# A nanobody against ribosomal protein uL18, variant by variant

The surface this nanobody covers is a patch of helices and neighboring loops, rich in lysines and edged with exposed backbone. It belongs to the large ribosomal subunit protein uL18 from the Patescibacteria group. All structures and binding outcomes here are computed predictions, and none comes from an experiment.

Target sequence: MLKRYFNSQQRRKVSTRMKIKKHSVLPRLSVFRSNKYMSAQIIDDKKGVTIAGARDKSAETVGTQIATAAIKAGIKKIVFDRGSYQYHGRVKQLADAARKAGLKF

Starting nanobody: EVQLVESGGGVVQPGRSLRLSCAASGFTLSSYLMHWVRQAPGKGLEWIGNIRDDGKTYYNPSLKSLVTISRDDSTNTLYLQMNSLRAEDTAIYYCARQDDDDDSAYAIIYWGKGTLVTVSS

Structure prediction before any mutation:
Amino acid sequence: MLKRYFNSQQRRKVSTRMKIKKHSVLPRLSVFRSNKYMSAQIIDDKKGVTIAGARDKSAETVGTQIATAAIKAGIKKIVFDRGSYQYHGRVKQLADAARKAGLKF
Amino acid sequence: EVQLVESGGGVVQPGRSLRLSCAASGFTLSSYLMHWVRQAPGKGLEWIGNIRDDGKTYYNPSLKSLVTISRDDSTNTLYLQMNSLRAEDTAIYYCARQDDDDDSAYAIIYWGKGTLVTVSS
């Protein structure tokens, strides 16, 4: 509804629905942890595409980088997908950094 | 109409400080999440930090000791104070507004045109 838009591009069509907003399927912030690296992706499951990705040794850096990409893409709210990892340590550090940079979950 | 205009860029010597401004019109700064982001030549975007509607600030950990974000609600202006500038801080600096007026997954992001900072001896 509010996606006011823009102006010419994303605008007009607004598209009314856009309102809308589309159905409430949120993009997913999926994380992967290896011995040396953390990785994250933002995935639009409805379209079947990866919107952004980041990989670094520092979980905090990955969180900051993935949130920067979300800002560029206009994404503010996601579902955090930690897979089978527990929510602490590097997984939590990644999530905390992403939240500080403006992602909501 | 929403507008964001950054200013205060220019050439500065290493070790000096610089304050950038982002004048906002068409909306009230304190009602939104406001970001500073930069892009060095040939590099991707780097998030610097933000200031939230309640005035809390968060920073990129790699820059935290070097930058401070503030705003002046009476002039509707966002500031980025940068200290101890280094050649690697050469970049175009943008302010950006992130809408947070509903629970939708997506927000319209309004970007300023940017202001160039060159740190050079």

Residues are numbered sequentially along each chain, without an antibody numbering scheme.

In the starting design, the binder's framework lies against the target's helices: L45 on K72, P61 on E60, W111 on I71, and W47 across T64, T68, K100 and A101. From CDR2, N50 and R52 hydrogen-bond to the target's backbone around K100, and Y58 rests on that lysine. CDR3 follows the target loop from G74 to K77, and its D100 and D102 form salt bridges with target K104 and K76, respectively. Each variant is made from the running best and compared with it.

## Y58F and Y106S

Together, Y58F in CDR2 and Y106S in CDR3 give a far poorer predicted binder. The tyrosines sit against target K100 and I75, respectively, and the variant has no reliable bound arrangement. One change removes a hydroxyl and the other an aromatic ring, but their effects cannot be separated here.

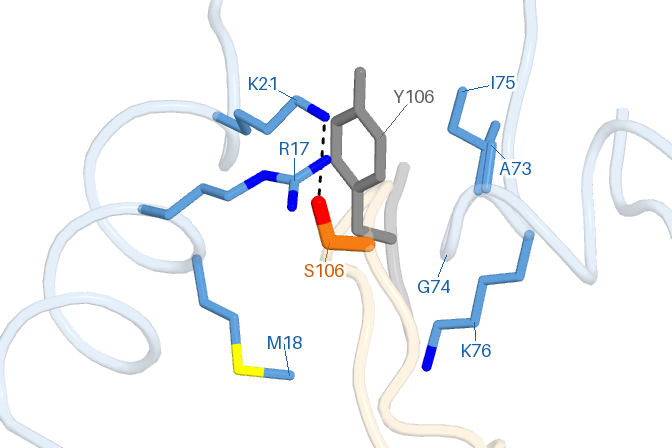
Y106S near target residues including G74, I75 and K76, with the old side chain in gray, the new one in orange and the target's residues in blue. Throughout, dashed lines are the polar contacts of just the one model drawn; only those that persist from model to model count as bonds in the text.

## L29I and A107S

The variant carrying L29I and A107S is a better predicted binder and becomes the running best. Binder position 29, in CDR1, has no lasting target contact in either form. In CDR3, serine keeps alanine's backbone hydrogen bond with target G74 and its packing against K76. These unchanged contacts do not explain the gain or show which change supplies it.

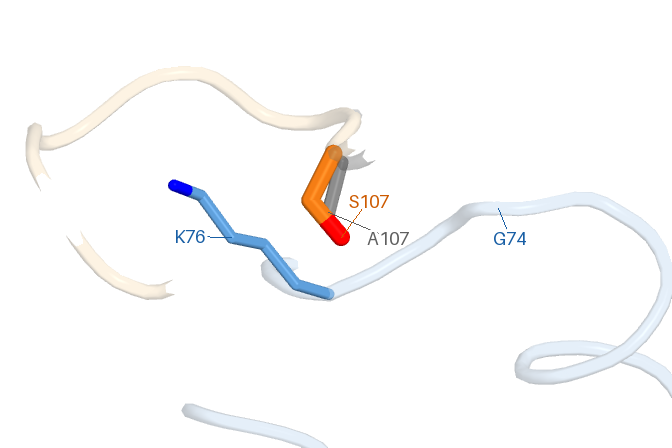
A107S beside target G74 and K76.

## D99Q

D99Q makes the design a much poorer predicted binder. This CDR3 aspartate only grazes target K76, yet with glutamine the nanobody cannot be placed with confidence. So small a contact hardly accounts for the loss. The aspartate may help shape CDR3, or its negative charge may suit the lysine-rich surface.

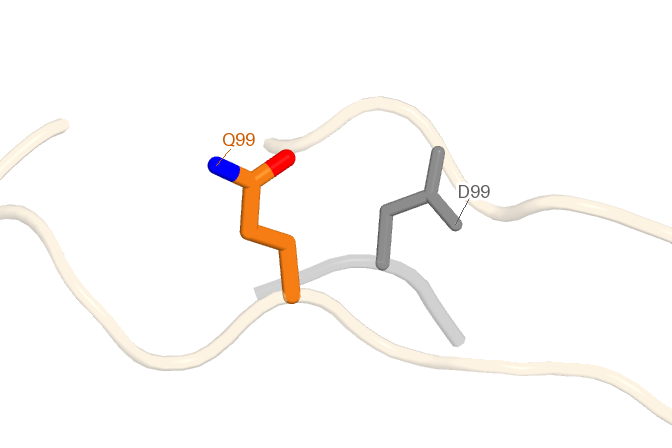
D99Q, with no target residue close enough to draw.

## A105S

With A105S, the nanobody is a far poorer predicted binder. The CDR3 alanine touches target P27 while its backbone hydrogen-bonds to the backbone of K76 and K77. The serine variant yields no dependable model of the complex. Where main chains run this close, even an added hydroxyl may be costly to accommodate.

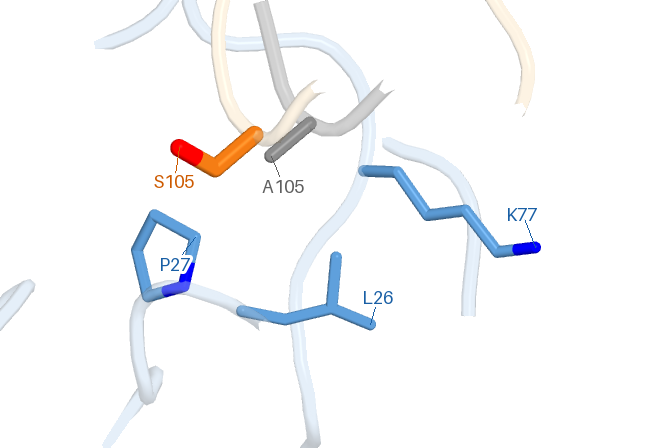
A105S laid onto the earlier design's pose, near target L26, P27 and K77.

## D53P

A better predicted binder results from D53P, which is carried forward. Neither residue at this CDR2 position contacts the target consistently, and binder N60 loses its packing against target T64, so the contacts offer no explanation. Proline restricts backbone motion and might steady the loop that presents the neighboring R52.

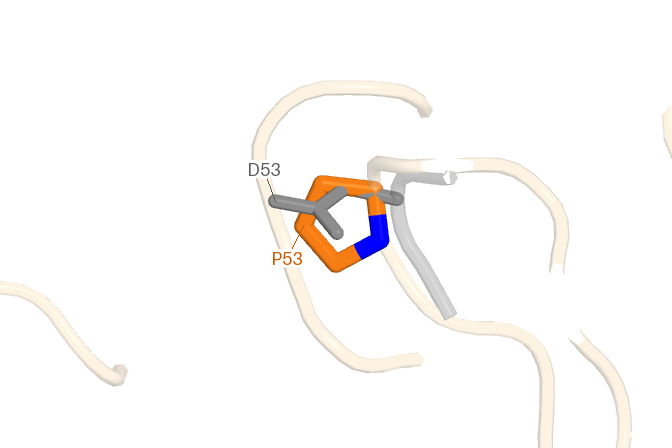
D53P, with no target residue within drawing range.

## N50Y and I109Y

Combining N50Y with I109Y produces a much poorer predicted binder. Beforehand, binder N50 hydrogen-bonds to the backbone of target K100, and I109 in CDR3 leans on target I71. Afterward, the binding geometry is uncertain. Either bulky ring could crowd the interface, and the pair does not reveal which matters more.

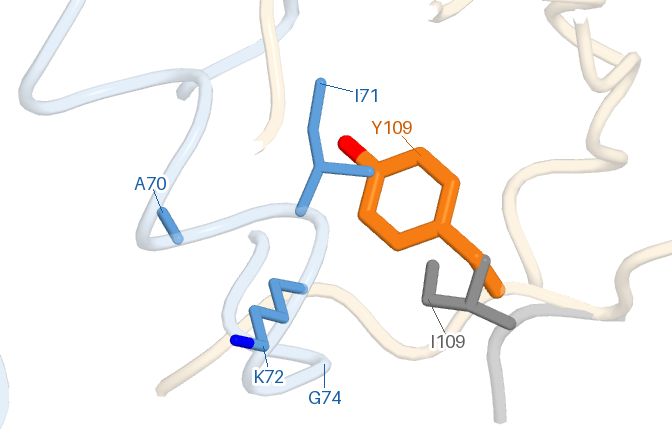
I109Y laid onto the earlier design's pose, beside target A70, I71, K72 and G74.

## A105M

The A105M variant is a far poorer predicted binder. Alanine's backbone pairing with target K76 and K77 gives way to a complex too uncertain to interpret. Since both a small polar side chain and a long nonpolar one fare badly here, limited room is a more plausible reason than polarity alone.

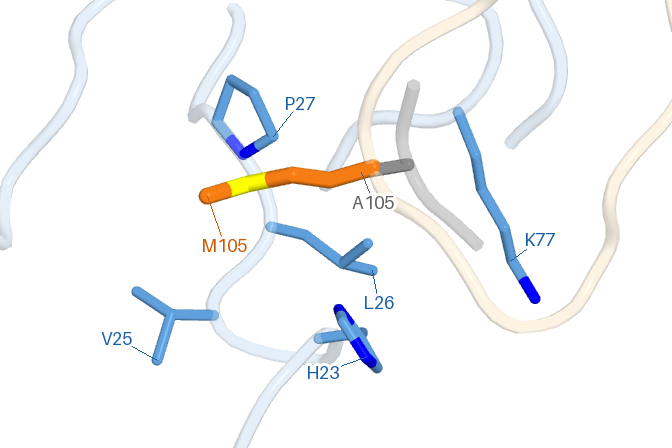
A105M overlaid on the earlier design's pose, near target H23, L26, P27 and K77.

## Y106E

Y106E leaves the design a much poorer predicted binder. In the running best, the tyrosine lies against target P27 and I75, whereas no trustworthy placement emerges with glutamate. Proline and isoleucine offer nonpolar surfaces, which probably suit a broad ring better than a carboxylate that prefers to stay in water.

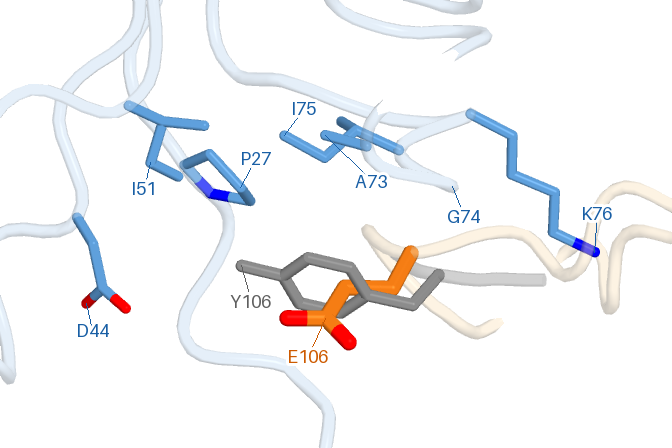
Y106E laid onto the earlier design's pose, among target residues including P27, D44 and I75.

## Y106R

Y106R gives a poorer predicted binder. Arginine still lies against target I75 and adds a hydrogen bond to the backbone of A73, but the P27 contact goes. Elsewhere, binder D99 gains a backbone hydrogen bond to target K76, and binder H35 leaves target I71. Arginine's long carbon chain may replace part of the ring's packing, which would explain a milder loss than with glutamate.

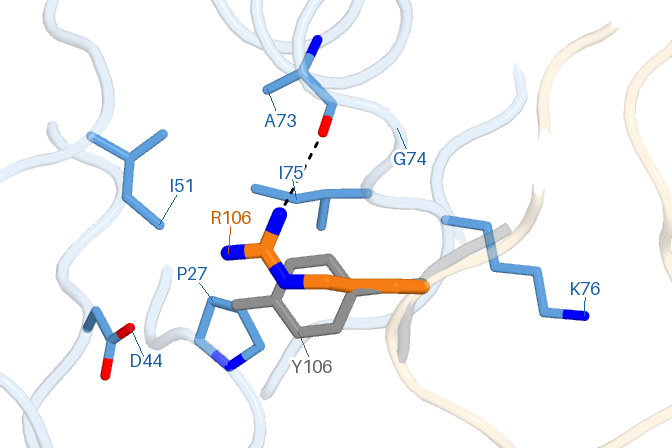
Y106R with target residues including P27, A73 and I75.

## Q98R

With Q98R in CDR3, the design is a better predicted binder and takes over as the running best. Arginine keeps glutamine's hydrogen bond to the backbone of target G102 and also lies along K76. Binder W47 gains contact with target I71, and binder D103 with target K77. The added packing appears to outweigh the cost of placing a positive charge near target K104.

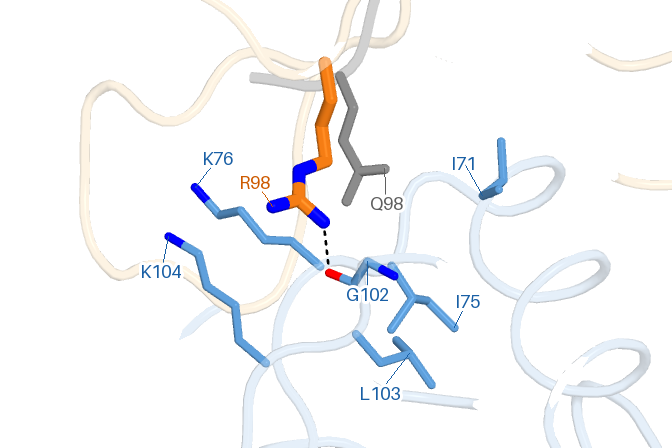
Q98R among target residues including K76, G102 and K104.

## N50T

A far poorer predicted binder comes from N50T. Asparagine hydrogen-bonds to the backbone of target K100, while threonine merely brushes K100 and A101. Binder R52 loses its own bond to that lysine's backbone too. New contacts, from binder W47 to target T68 and from binder I109 to target G74, do not compensate. The reach and shape of asparagine's amide seem important for anchoring CDR2.

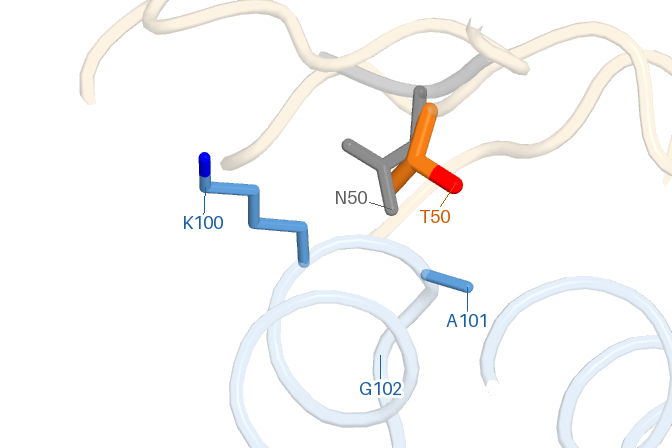
N50T beside target K100, A101 and G102.

## R98W and D101G

R98W paired with D101G is a much poorer predicted binder. Tryptophan spreads over target I71, I75 and K76 but lacks arginine's hydrogen bond to G102. Glycine skims target K76, where the aspartate had no stable contact. Binder I109 gains packing, while binder D103 parts from target K77. The missing hydrogen bond may matter, though glycine could also loosen CDR3.

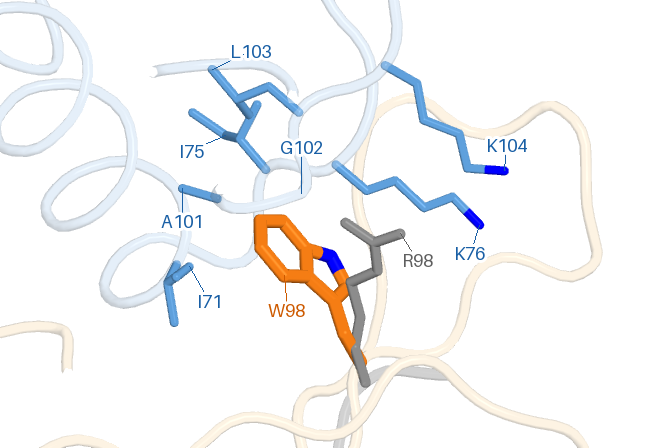
R98W with target residues including I71, I75, K76 and G102.

## D102L and A105S

Changing both D102L and A105S yields a far poorer predicted binder. Leucine retains the backbone hydrogen bond to target K76 but cannot form aspartate's salt bridge. Serine keeps the backbone pairing with target K76 and K77 and presses against K77, which binder D103 no longer touches. A105S was already damaging alone in an earlier design, so the salt bridge's share of the loss is unknown.

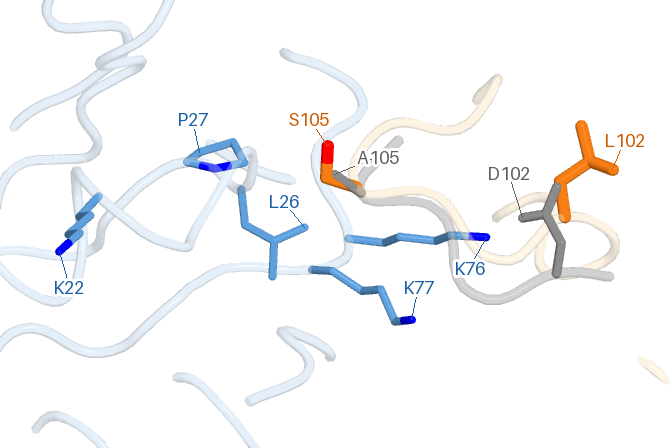
A105S and D102L near target K22, L26, P27, K76 and K77.

## R98Y

The R98Y variant is a much poorer predicted binder. Tyrosine stays against target K76 but hydrogen-bonds to the backbone of I75 and K76 instead of G102. Target I71 gains contact with binder I109 and loses it with W47, and binder D103 leaves target K77. Both aromatic replacements give up G102, suggesting that the location of a hydrogen bond matters more than simply having one.

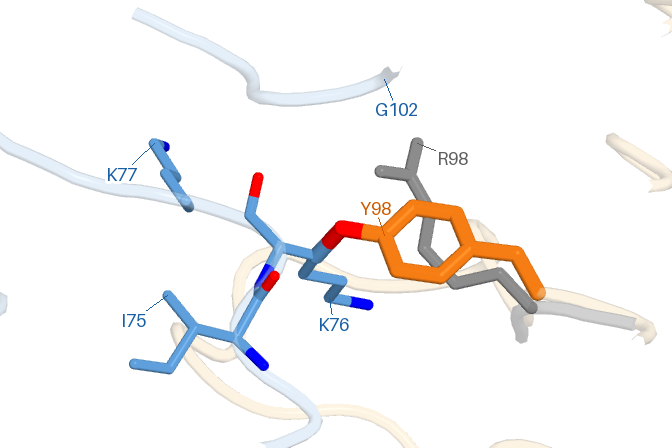
R98Y, with the old binder laid onto the new pose, near target I75, K76, K77 and G102.

## D101N and Y106R

D101N with Y106R is a comparable predicted binder, and the running best stays as it is. Binder position 101 makes no persistent contact before or after. At 106, arginine trades tyrosine's packing against target P27 and I75 for a salt bridge with D44. Binder R98 adds packing against target G102, while binder D103 loses K77. The salt bridge may offset the missing ring, but D101N and Q98R both distinguish this variant from the earlier Y106R.

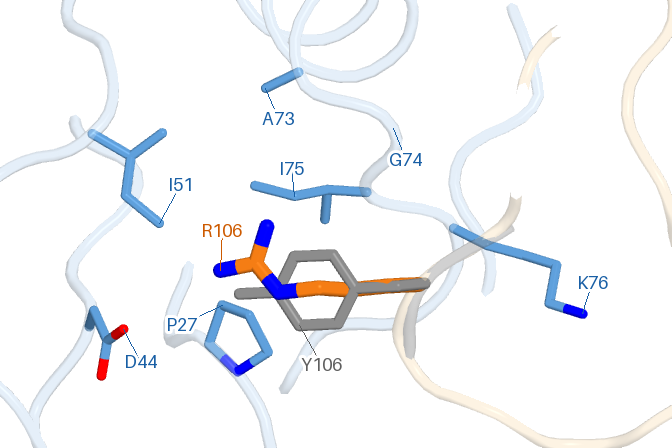
Y106R near target residues including P27, D44 and I75.

## D101L

D101L leaves the nanobody about as good a predicted binder as before and is not kept. Neither side chain holds a target contact, which fits the tolerance of such different chemistry. Binder D103 again loses its packing against target K77, so that loss alone is unlikely to explain the large drops in other variants.

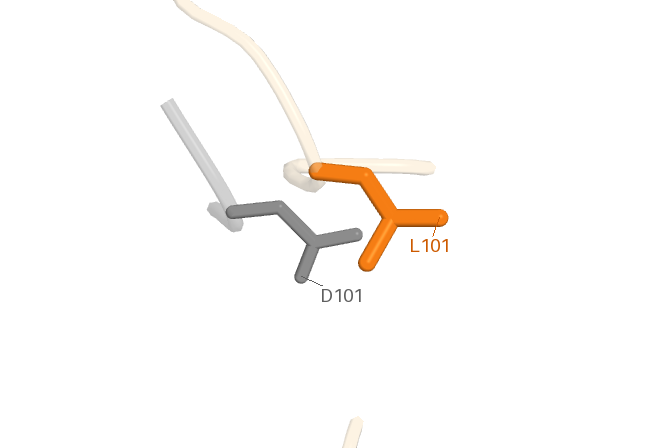
D101L, with no target residue near enough to appear.

## R52N and Y58F

With R52N and Y58F, the design is a far poorer predicted binder. Arginine hydrogen-bonds to the backbone of target R99 and K100, whereas the shorter asparagine makes no sustained contact. Phenylalanine rests on K100 as tyrosine does. The contacts point toward R52N as the cause, although neither change is tested alone.

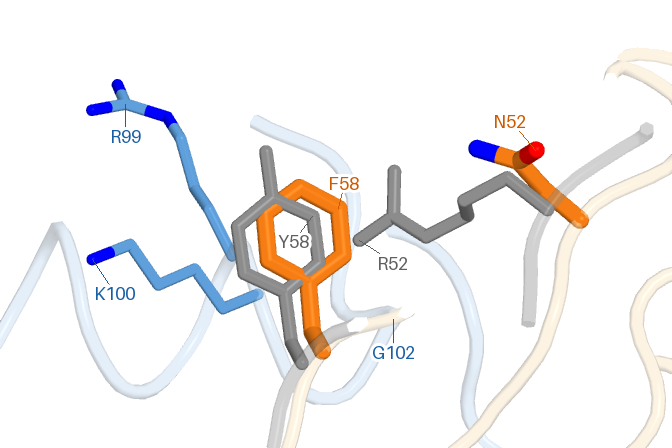
R52N and Y58F beside target R99, K100 and G102.

## R98Y and Y106E

The combination of R98Y and Y106E is a much poorer predicted binder. In the running best, R98 engages target K76 and G102, and Y106 covers target P27 and I75. The variant has no convincing position on the target, in keeping with the large loss that each change causes separately.

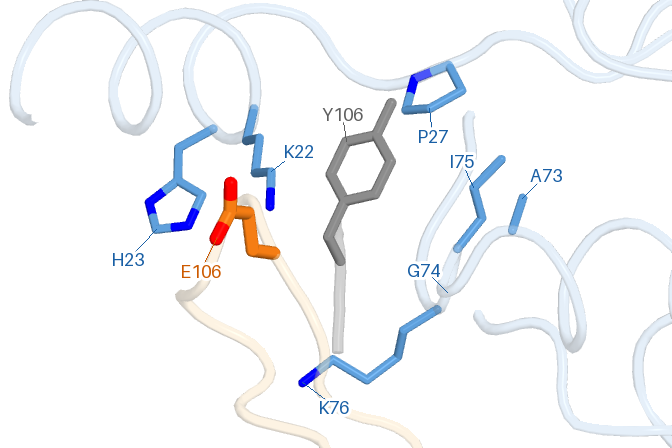
Y106E laid onto the earlier design's pose, near target residues including H23, P27 and I75.

## The best design and what this target wants

The best design overall is the Q98R variant, which also carries L29I, D53P and A107S. It is a far better predicted binder than the start, and its interface is modelled with confidence.

Final nanobody: EVQLVESGGGVVQPGRSLRLSCAASGFTISSYLMHWVRQAPGKGLEWIGNIRPDGKTYYNPSLKSLVTISRDDSTNTLYLQMNSLRAEDTAIYYCARRDDDDDSAYSIIYWGKGTLVTVSS

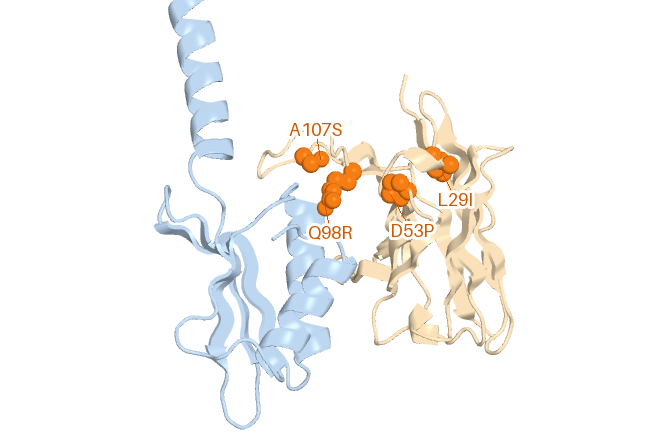
The whole final complex, with the target in pale blue, the binder in pale orange and the side chains that differ from the start as orange spheres.

The predictions favor a binder that reaches the target's exposed backbone with polar side chains of suitable length: N50 for target K100, R52 for R99 and K100, and R98 for G102. They also favor backbone pairing along the target's G74 to K77 loop, with a small alanine at binder position 105 and serine accepted at 107. Between these, tyrosine at 106 suits target P27 and I75, while arginine at best draws level.

In the modelled complex, binder D100, D102 and D103 form salt bridges with target K104, K76 and K77, respectively. Binder H35, L45, W47, Y58, P61 and W111 supply packing against the helices, though none is varied alone. Aspartate at 99 and proline at 53 are favored despite little or no contact, and position 101 appears tolerant.

The predictions argue against enlarging A105, placing an aromatic ring at 98 or glutamate at 106, replacing D99 with glutamine, and shortening N50 or, probably, R52. They favor keeping the hydrogen bonds to the target's backbone in place and building packing and complementary charge around them.